# Side-chain swaps in a nanobody against an Actinoplanes AbfB domain-containing protein

Target, the AbfB domain-containing protein: MSLSSANAAGRYVTAPGGYVLLTAVGPDDPVAARRQATFQVVAGLNDRTCFSFRSADGRYLRHASWRLRLNPSDGSALFRGDATFCPQAGQPAGSVLLESSNYPGWFLRHRGDELWVDQFDGSPGFRADGSFLVRPALAD

Starting nanobody: QVQLVESGGGLVQPGRSLRLSCAASGYPISDYNMAWYRQAPGKQRELVASIFAGGLIIYADSVKGRFTISRDNGKNTVYLQMNSLKPEDTAVYYCNVDFSSYWGQGTQVTVSS

Modelled complex:
């Protein structure tokens, strides 16, 4: 699967390295770029009613120092909490907000092309930046 | 207000099949993410299957290959086809819209010889 921004069309959550970015990716891009936007959704490591996002090489999307990263699990409770995101209804309908499991009230959102976990401030702008569409994988 | 009604549960022997239904009223389900959850006695509620507005389908590892989620937009209904049922599948099954905090009564599935 892939995650696209609901307010920035054609831009996807990507992990070209240790940091996660919101990047324009299309079906005509090189397979390596499309793979960087491709994750497996699994039961949340900290809460099975929530999600964790695993790359093909076994690393997980997780927050650390509030920034979203792609890291291998160290098996700790902290990592499991950092890597678990709990879905809520986003804007528009059919999109999701992703709340941190270990920091309730803090949500995944983009700041330009960077991905952060920030405290929800109640604004429409925050909801728009925090709303993602779960889409089919861009690469196998 | 959204109303979701789960049905189709029952007592069945291992290896048999059941089909659960989730009838929605008040809005078209094609615009929303729909999911089935289950809760066994003494356990946490867990995701079983999701069908997203964009068409993506996700299954829990424990049910992959045995369960199939689908929707009929004309009947505004989401289904869970449960094949090769095991005692471990015994739980109350809940339908959910957009991962909301709203939970109905659910439908009991009991797999026992």
């Amino acid at each position: 699967m892939s995650l696209s921004s609901a307010n920035a069309a054609g831009r996807y959550v990507t992990a070209p390295g240790g940091y996660v970015l919101l990047t324009a990716v299309g079906p005509d891009d090189p397979v390596a770029a499309r793979r960087q936007a491709t994750f497996q959704v699994v039961a949340g490591l900290n809460d099975r009613t929530c999600f964790s996002f695993r790359s093909a090489d076994g690393r997980y999307l997780r927050h650390a120092s509030w920034r979203l990263r792609l890291n291998p699990s160290d098996g700790s409770a902290l990592f499991r909490g950092d890597a678990t995101f709990c879905p809520q209804a986003g804007q528009p309908a059919g999109s999701v907000l992703l709340e941190s499991s270990n920091y309730p009230g803090w949500f995944l959102r983009h700041r330009g092309d960077e991905l952060w976990v920030d405290q929800f401030d109640g604004s429409p702008g925050f909801r728009a930046d925090g709303s993602f569409l779960v889409r089919p994988a861009l690469a196998d | 207000q959204v109303q979701l009604v789960e049905s189709g549960g029952g007592l069945v022997q291992p290896g048999r099949s059941l089909r659960l239904s989730c009838a929605a009223s008040g809005y078209p389900i094609s615009d929303y993410n729909m999911a089935w959850y289950r809760q066994a006695p003494g356990k946490q509620r867990e995701l079983v299957a999701s069908i997203f507005a964009g068409g993506l389908i996700i299954y829990a590892d424990s049910v992959k290959g045995r369960f199939t989620i689908s929707r009929d937009n004309g009947k505004n209904t989401v289904y869970l086809q449960m094949n090769s049922l095991k005692p471990e599948d015994t739980a109350v099954y809940y339908c959910n819209v957009d991962f909301s905090s709203y939970w109905g009564q659910g439908t009991q599935v009991t797999v026992s010889s």

Numbering runs sequentially along each chain, without an antibody scheme. The target site includes hydrophobic strand residues (M1, V41, V42, F51, P87, V96, V134) and a loop around A93 and G94. The binder approaches mainly through its three CDR loops.

None of these binders has been made or tested, so all structures and binding effects are computed. Each variant is built from and compared with the incumbent, the best design so far.

## I58->H

Does I58->H, in CDR2, cost any binding to the target?

Prediction: No, it gains a great deal. Isoleucine touches only target V41, while histidine also reaches V42 and F51. Its flat ring probably fits this patch better. This variant becomes the incumbent.

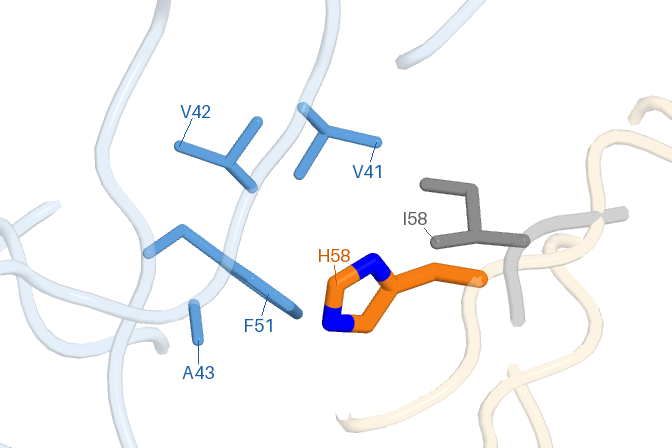
I58->H beside target V41, V42, A43 and F51, with the old side chain gray, the new one orange and the target blue. Throughout, dashed lines are the polar contacts of just the one model drawn; only those that persist from model to model count as bonds in the text.

## D98->L

What does D98->L, in CDR3, do to affinity?

Prediction: It reduces it sharply. D98 hydrogen-bonds to the backbone of target G94 and pairs main chains with target A89. The variant has no reliable pose, perhaps because leucine's side chain cannot accept a hydrogen bond.

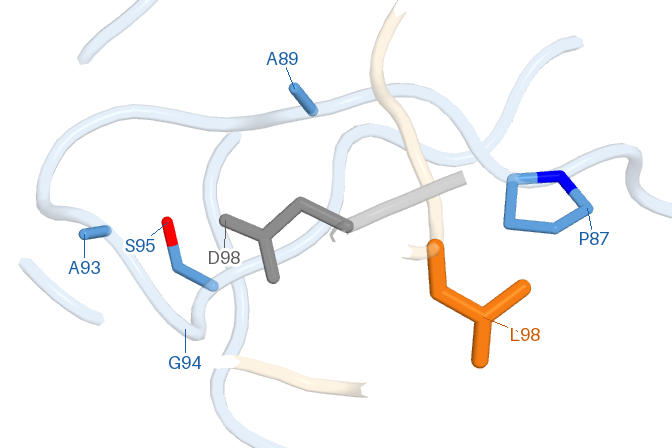
D98->L overlaid on the earlier pose, near target A89, A93 and G94.

## D98->Q

Indicate whether D98->Q raises, lowers or preserves binding.

Prediction: It lowers it greatly, again without a dependable pose. Glutamine can form hydrogen bonds but is longer and neutral, suggesting that the target's G94 loop needs aspartate's short reach, its charge or both.

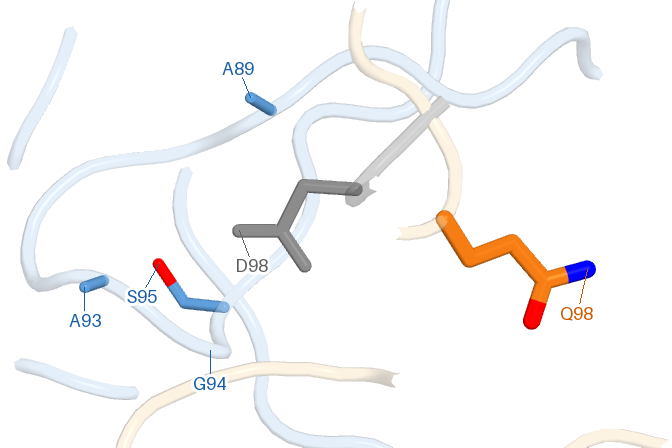
D98->Q near target A89, A93, G94 and S95.

## H58->L

True or false: H58->L costs the binder some binding.

Prediction: True, much is lost. Histidine lies against target V41, V42 and F51, whereas the leucine variant cannot be placed with confidence. Hydrophobicity alone seems insufficient here.

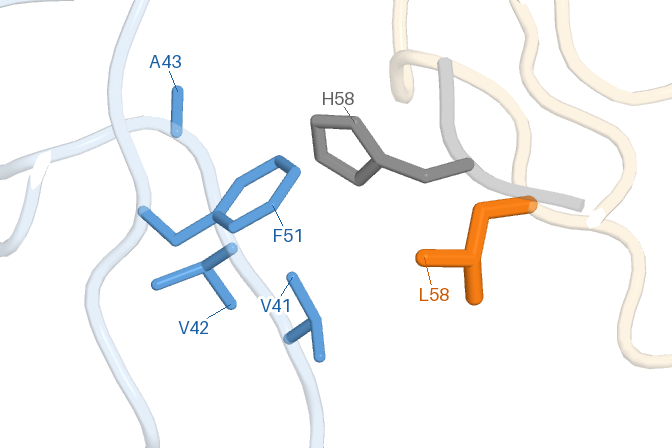
H58->L beside target V41, V42, A43 and F51.

## F99->D

Should we worry about F99->D, in CDR3?

Prediction: Yes, binding worsens severely, and no trustworthy pose emerges. F99 rests against target F51, P87 and V96. Aspartate would leave this nonpolar patch poorly covered and bring a charge into it.

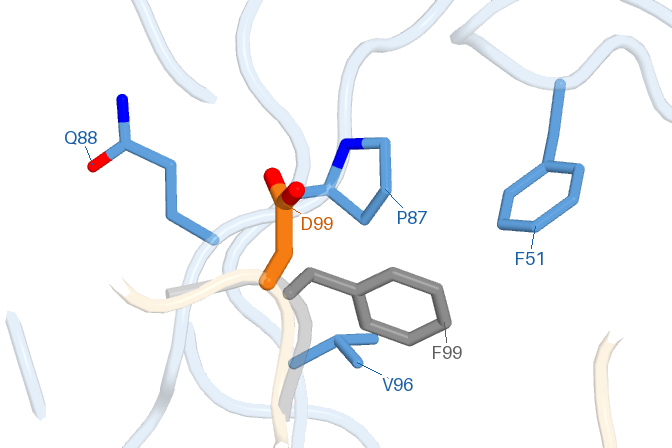
F99->D overlaid on the earlier pose, near target F51, P87 and V96.

## D31->G/F52->L/L56->D

Does D31->G/F52->L/L56->D cost any binding?

Prediction: Yes, a large amount. In the incumbent, D31 in CDR1 grazes target A93 and G94. In CDR2, F52 contacts target F51 and V134, and L56 meets target M1. The variant's pose is uncertain, and this result cannot apportion the blame.

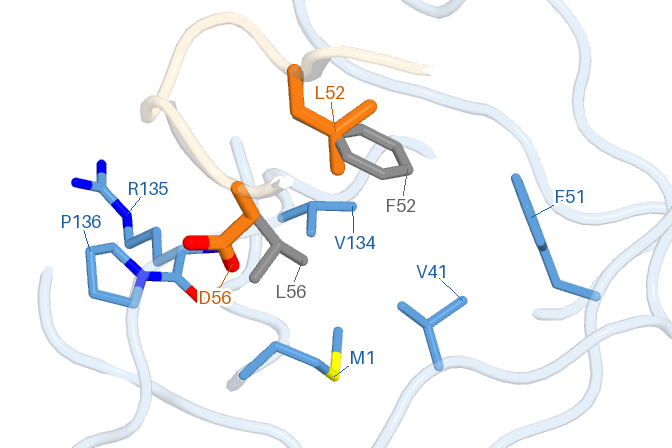
F52->L/L56->D overlaid on the earlier pose, near target M1, F51 and V134.

## L56->I/I57->K/S100->R

What does L56->I/I57->K/S100->R do to affinity?

Prediction: It raises it. I56 keeps leucine's contact with target M1 and adds V134, R135 and P136. Position 57 makes no lasting contact before or after, and R100 in CDR3 newly brushes target A89. Broader packing at 56 is a plausible cause, though the swaps come together. All three enter the incumbent.

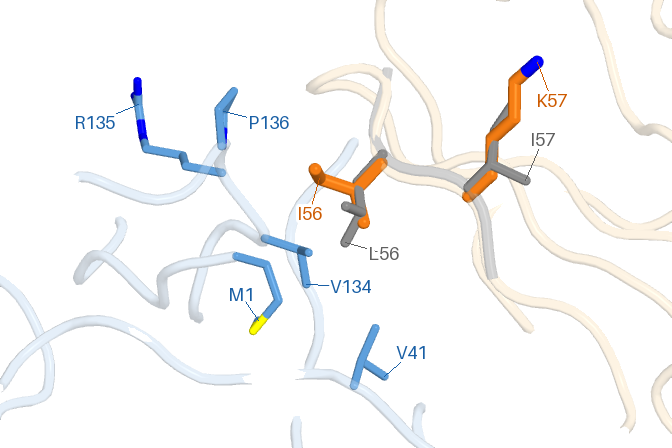
L56->I/I57->K near target M1, V134, R135 and P136.

## F52->A

Indicate whether F52->A raises, lowers or preserves binding.

Prediction: It lowers it steeply, leaving no credible pose. The phenyl ring spans target F51 and V134, a gap that alanine's methyl group is presumably too small to fill.

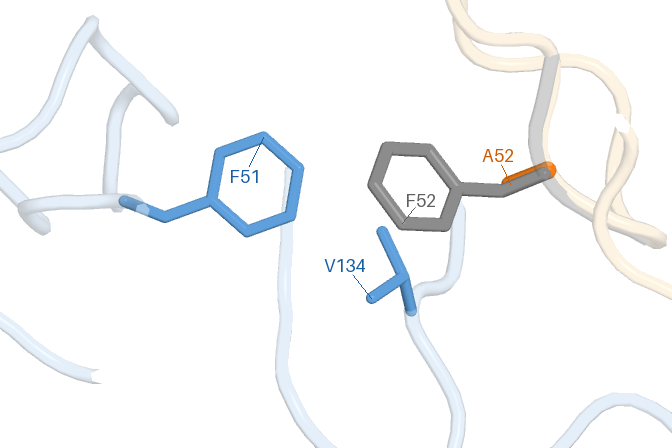
F52->A overlaid on the earlier pose, near target F51 and V134.

## H58->I

True or false: H58->I costs some binding.

Prediction: True, binding is lost. Isoleucine keeps target F51 but trades V42 and A43 for V41. Binder Y37 gains target T49 and binder A53 gains target G94, while I56 leaves target M1 and D98 loses its G94 hydrogen bond. Histidine may help seat the whole binder.

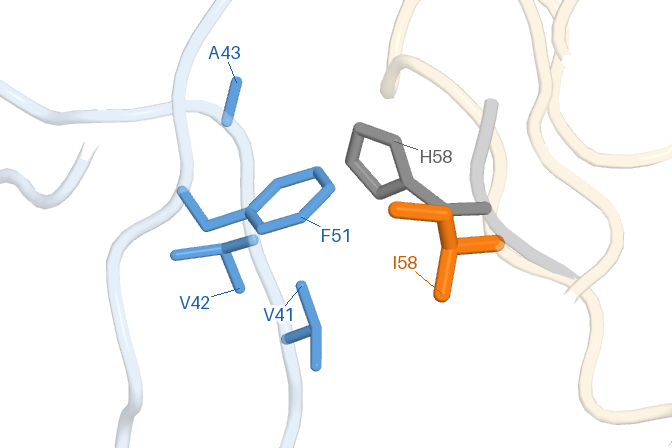
H58->I beside target V41, V42, A43 and F51.

## F99->Y

Should we worry about F99->Y?

Prediction: No, binding stays about the same. Tyrosine covers target F51, P87 and V96 just as phenylalanine does, so the ring appears to be what matters. The incumbent keeps F99.

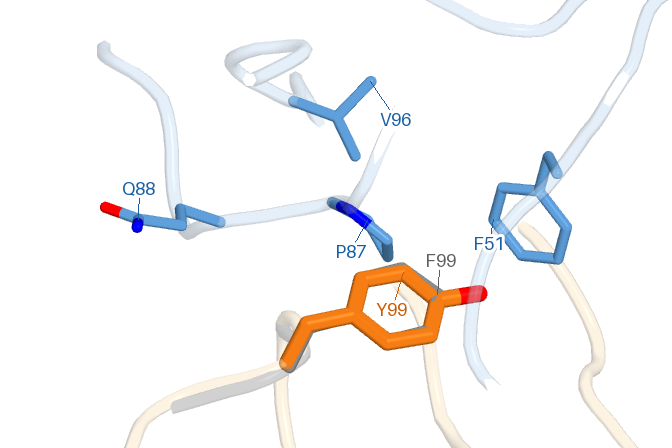
F99->Y beside target F51, P87, Q88 and V96.

## R100->N

Does R100->N cost any binding?

Prediction: No, binding roughly holds. Arginine only skims target A89, and asparagine makes no persistent contact. R100 stays, but it seems unlikely to account for the earlier triple swap's gain.

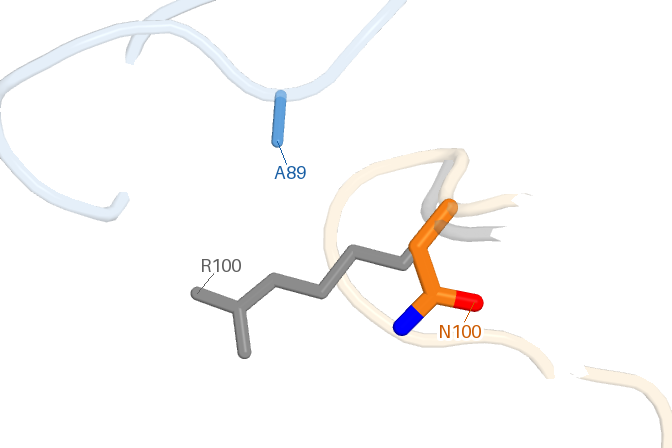
R100->N near target A89.

## F52->L

What does F52->L alone do to affinity?

Prediction: It reduces it drastically, and the pose becomes unreliable. Leucine is hydrophobic but apparently cannot replace a flat ring against target F51 and V134. This swap could by itself explain the loss with D31->G/F52->L/L56->D.

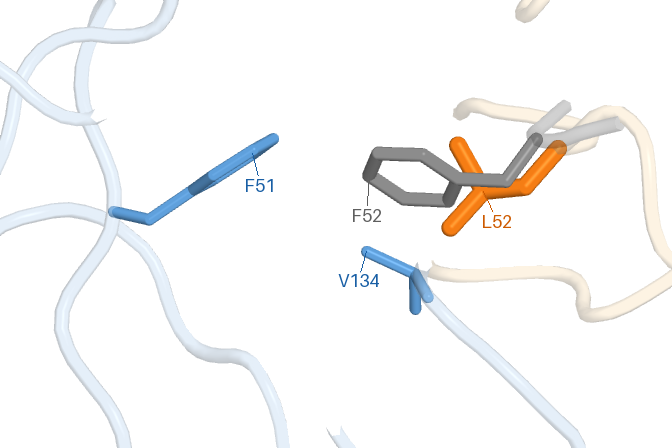
F52->L beside target F51 and V134.

## S50->N

Indicate whether S50->N, in CDR2, raises, lowers or preserves binding.

Prediction: It raises it. Both side chains merely graze target F51, although binder A53 now meets target G94. The contacts do not clearly explain the gain. N50 joins the incumbent.

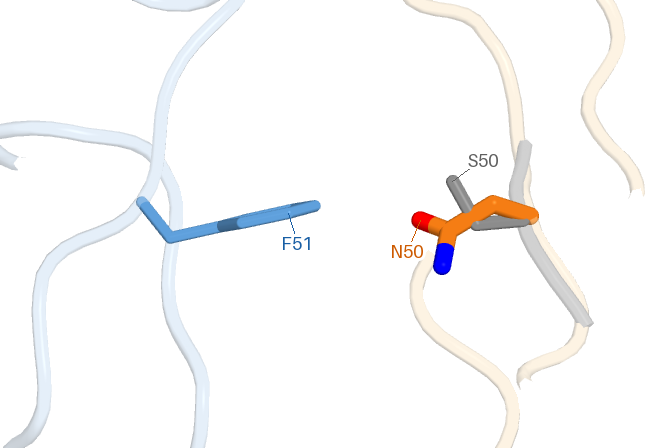
S50->N near target F51.

## A53->Y

True or false: A53->Y, in CDR2, costs some binding.

Prediction: True, binding weakens. Tyrosine keeps alanine's contact with target G94 and adds L133, but binder I56 loses target V134. The bulky ring may nudge CDR2 out of place.

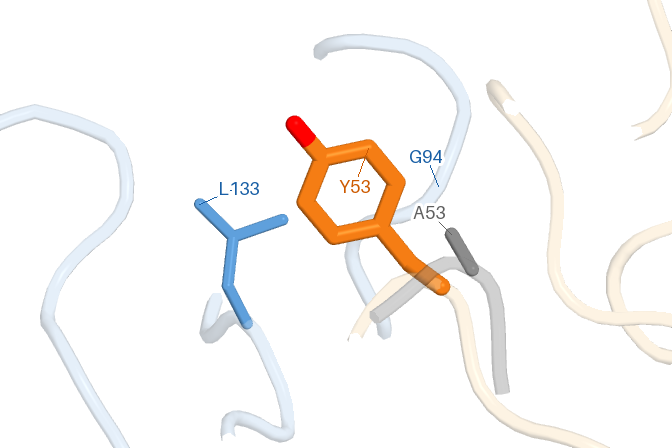
A53->Y beside target G94 and L133.

## N33->D/N50->S/H58->L

Should we worry about N33->D/N50->S/H58->L?

Prediction: Yes, binding falls heavily. In CDR1, D33 still touches target G94 but lacks asparagine's hydrogen bond to its backbone. S50 slips away from target F51, while L58 keeps V42 and F51 and adds V41.

Binder Y37 gains target T49 and binder E46 forms a salt bridge with target R48, but A53's contact and D98's hydrogen bond with target G94 disappear. That loop seems less well held, though no swap can be singled out.

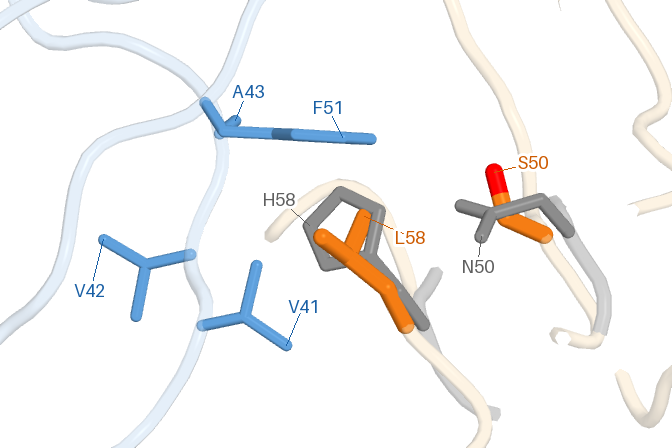
N50->S/H58->L near target V41, V42, A43 and F51.

## N50->R/G54->A/F99->Y

Does N50->R/G54->A/F99->Y cost any binding?

Prediction: Yes, a great deal, with no convincing pose. In the incumbent, N50 brushes target F51, G54 in CDR2 skims target V134 and P136, and F99 covers its usual patch. F99->Y is tolerated alone, so added bulk at 50 or 54 is the likelier cause.

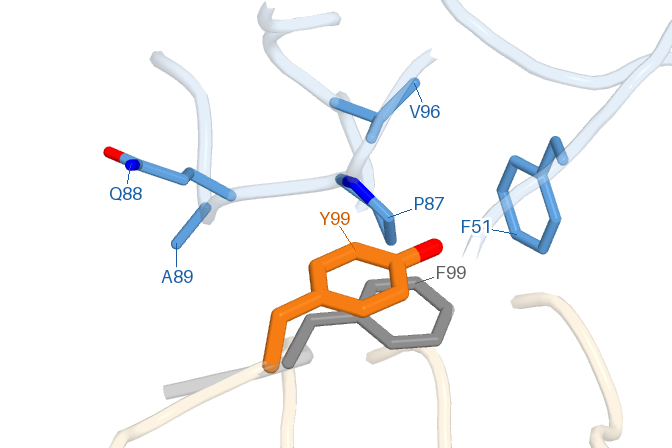
F99->Y near target F51, P87 and V96.

## N33->H/F52->I/I56->E

What does N33->H/F52->I/I56->E do to affinity?

Prediction: It reduces it greatly, and the binder finds no settled pose. The swaps replace N33, which hydrogen-bonds to target G94, remove the ring facing target F51 and V134, and put a charge beside target M1 and P136. Any of these could contribute.

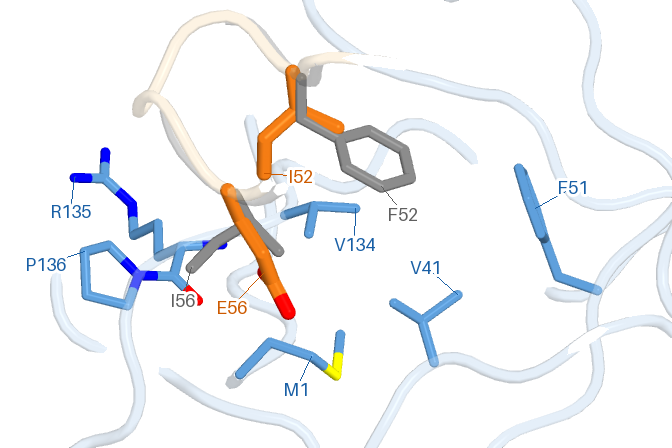
F52->I/I56->E overlaid on the earlier pose, near target M1, F51, V134 and P136.

## F52->Y/I56->V/H58->W

Indicate whether F52->Y/I56->V/H58->W raises, lowers or preserves binding.

Prediction: It lowers it substantially. Y52 keeps target V134 but loses F51, while V56 retains isoleucine's contacts. W58 keeps target F51, trades V42 for M1 and V41, and hydrogen-bonds to the V41 backbone.

In the binder's framework, Y37 gains target T49 and L47 pairs main chains with target R48, but D98 again loses its hydrogen bond to target G94. The larger rings may shift the binder, though neither is tried alone.

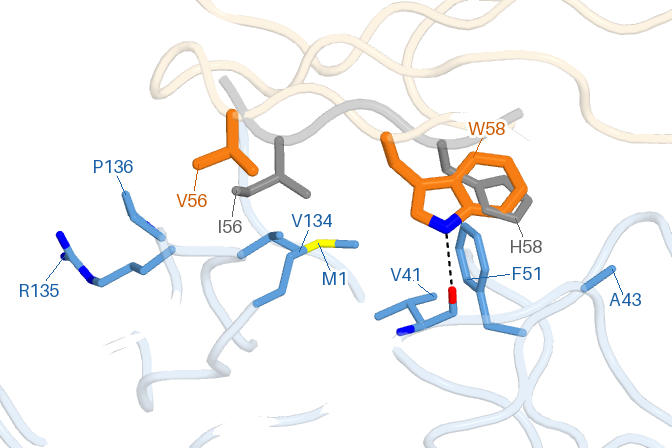
I56->V/H58->W near target M1, V41, F51 and V134.

## What this target wants from a binder

The best design carries S50->N/L56->I/I57->K/I58->H/S100->R. It is predicted to bind far better than the starting nanobody, with a confidently modelled interface.

Final nanobody: QVQLVESGGGLVQPGRSLRLSCAASGYPISDYNMAWYRQAPGKQRELVANIFAGGIKHYADSVKGRFTISRDNGKNTVYLQMNSLKPEDTAVYYCNVDFRSYWGQGTQVTVSS

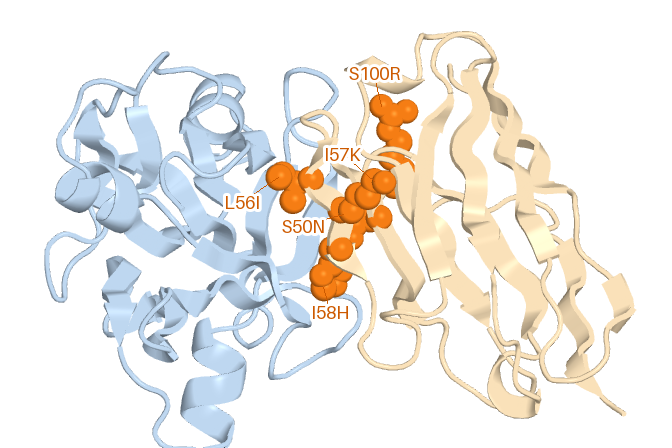
The final complex, with the target pale blue, the binder pale orange and the side chains that differ from the start as orange spheres.

The predictions favor rings around target F51: phenylalanine at binder position 52, histidine at 58, and phenylalanine or tyrosine at 99. They also favor a branched hydrophobic residue at 56, where isoleucine covers target M1 and V134 through P136, although that swap is never isolated.

At the target's G94 loop, they favor short polar side chains that bond to the backbone: binder D98 and, less certainly, N33. Asparagine is preferred to serine at 50 and alanine to tyrosine at 53, while 100 accepts arginine or asparagine.

They argue against aliphatic residues at 52 or 58, aspartate at 99, and leucine or glutamine at 98. New contacts elsewhere are no assurance of progress, since every variant that gains them while losing the hydrogen bond between binder D98 and target G94 is predicted to bind more weakly.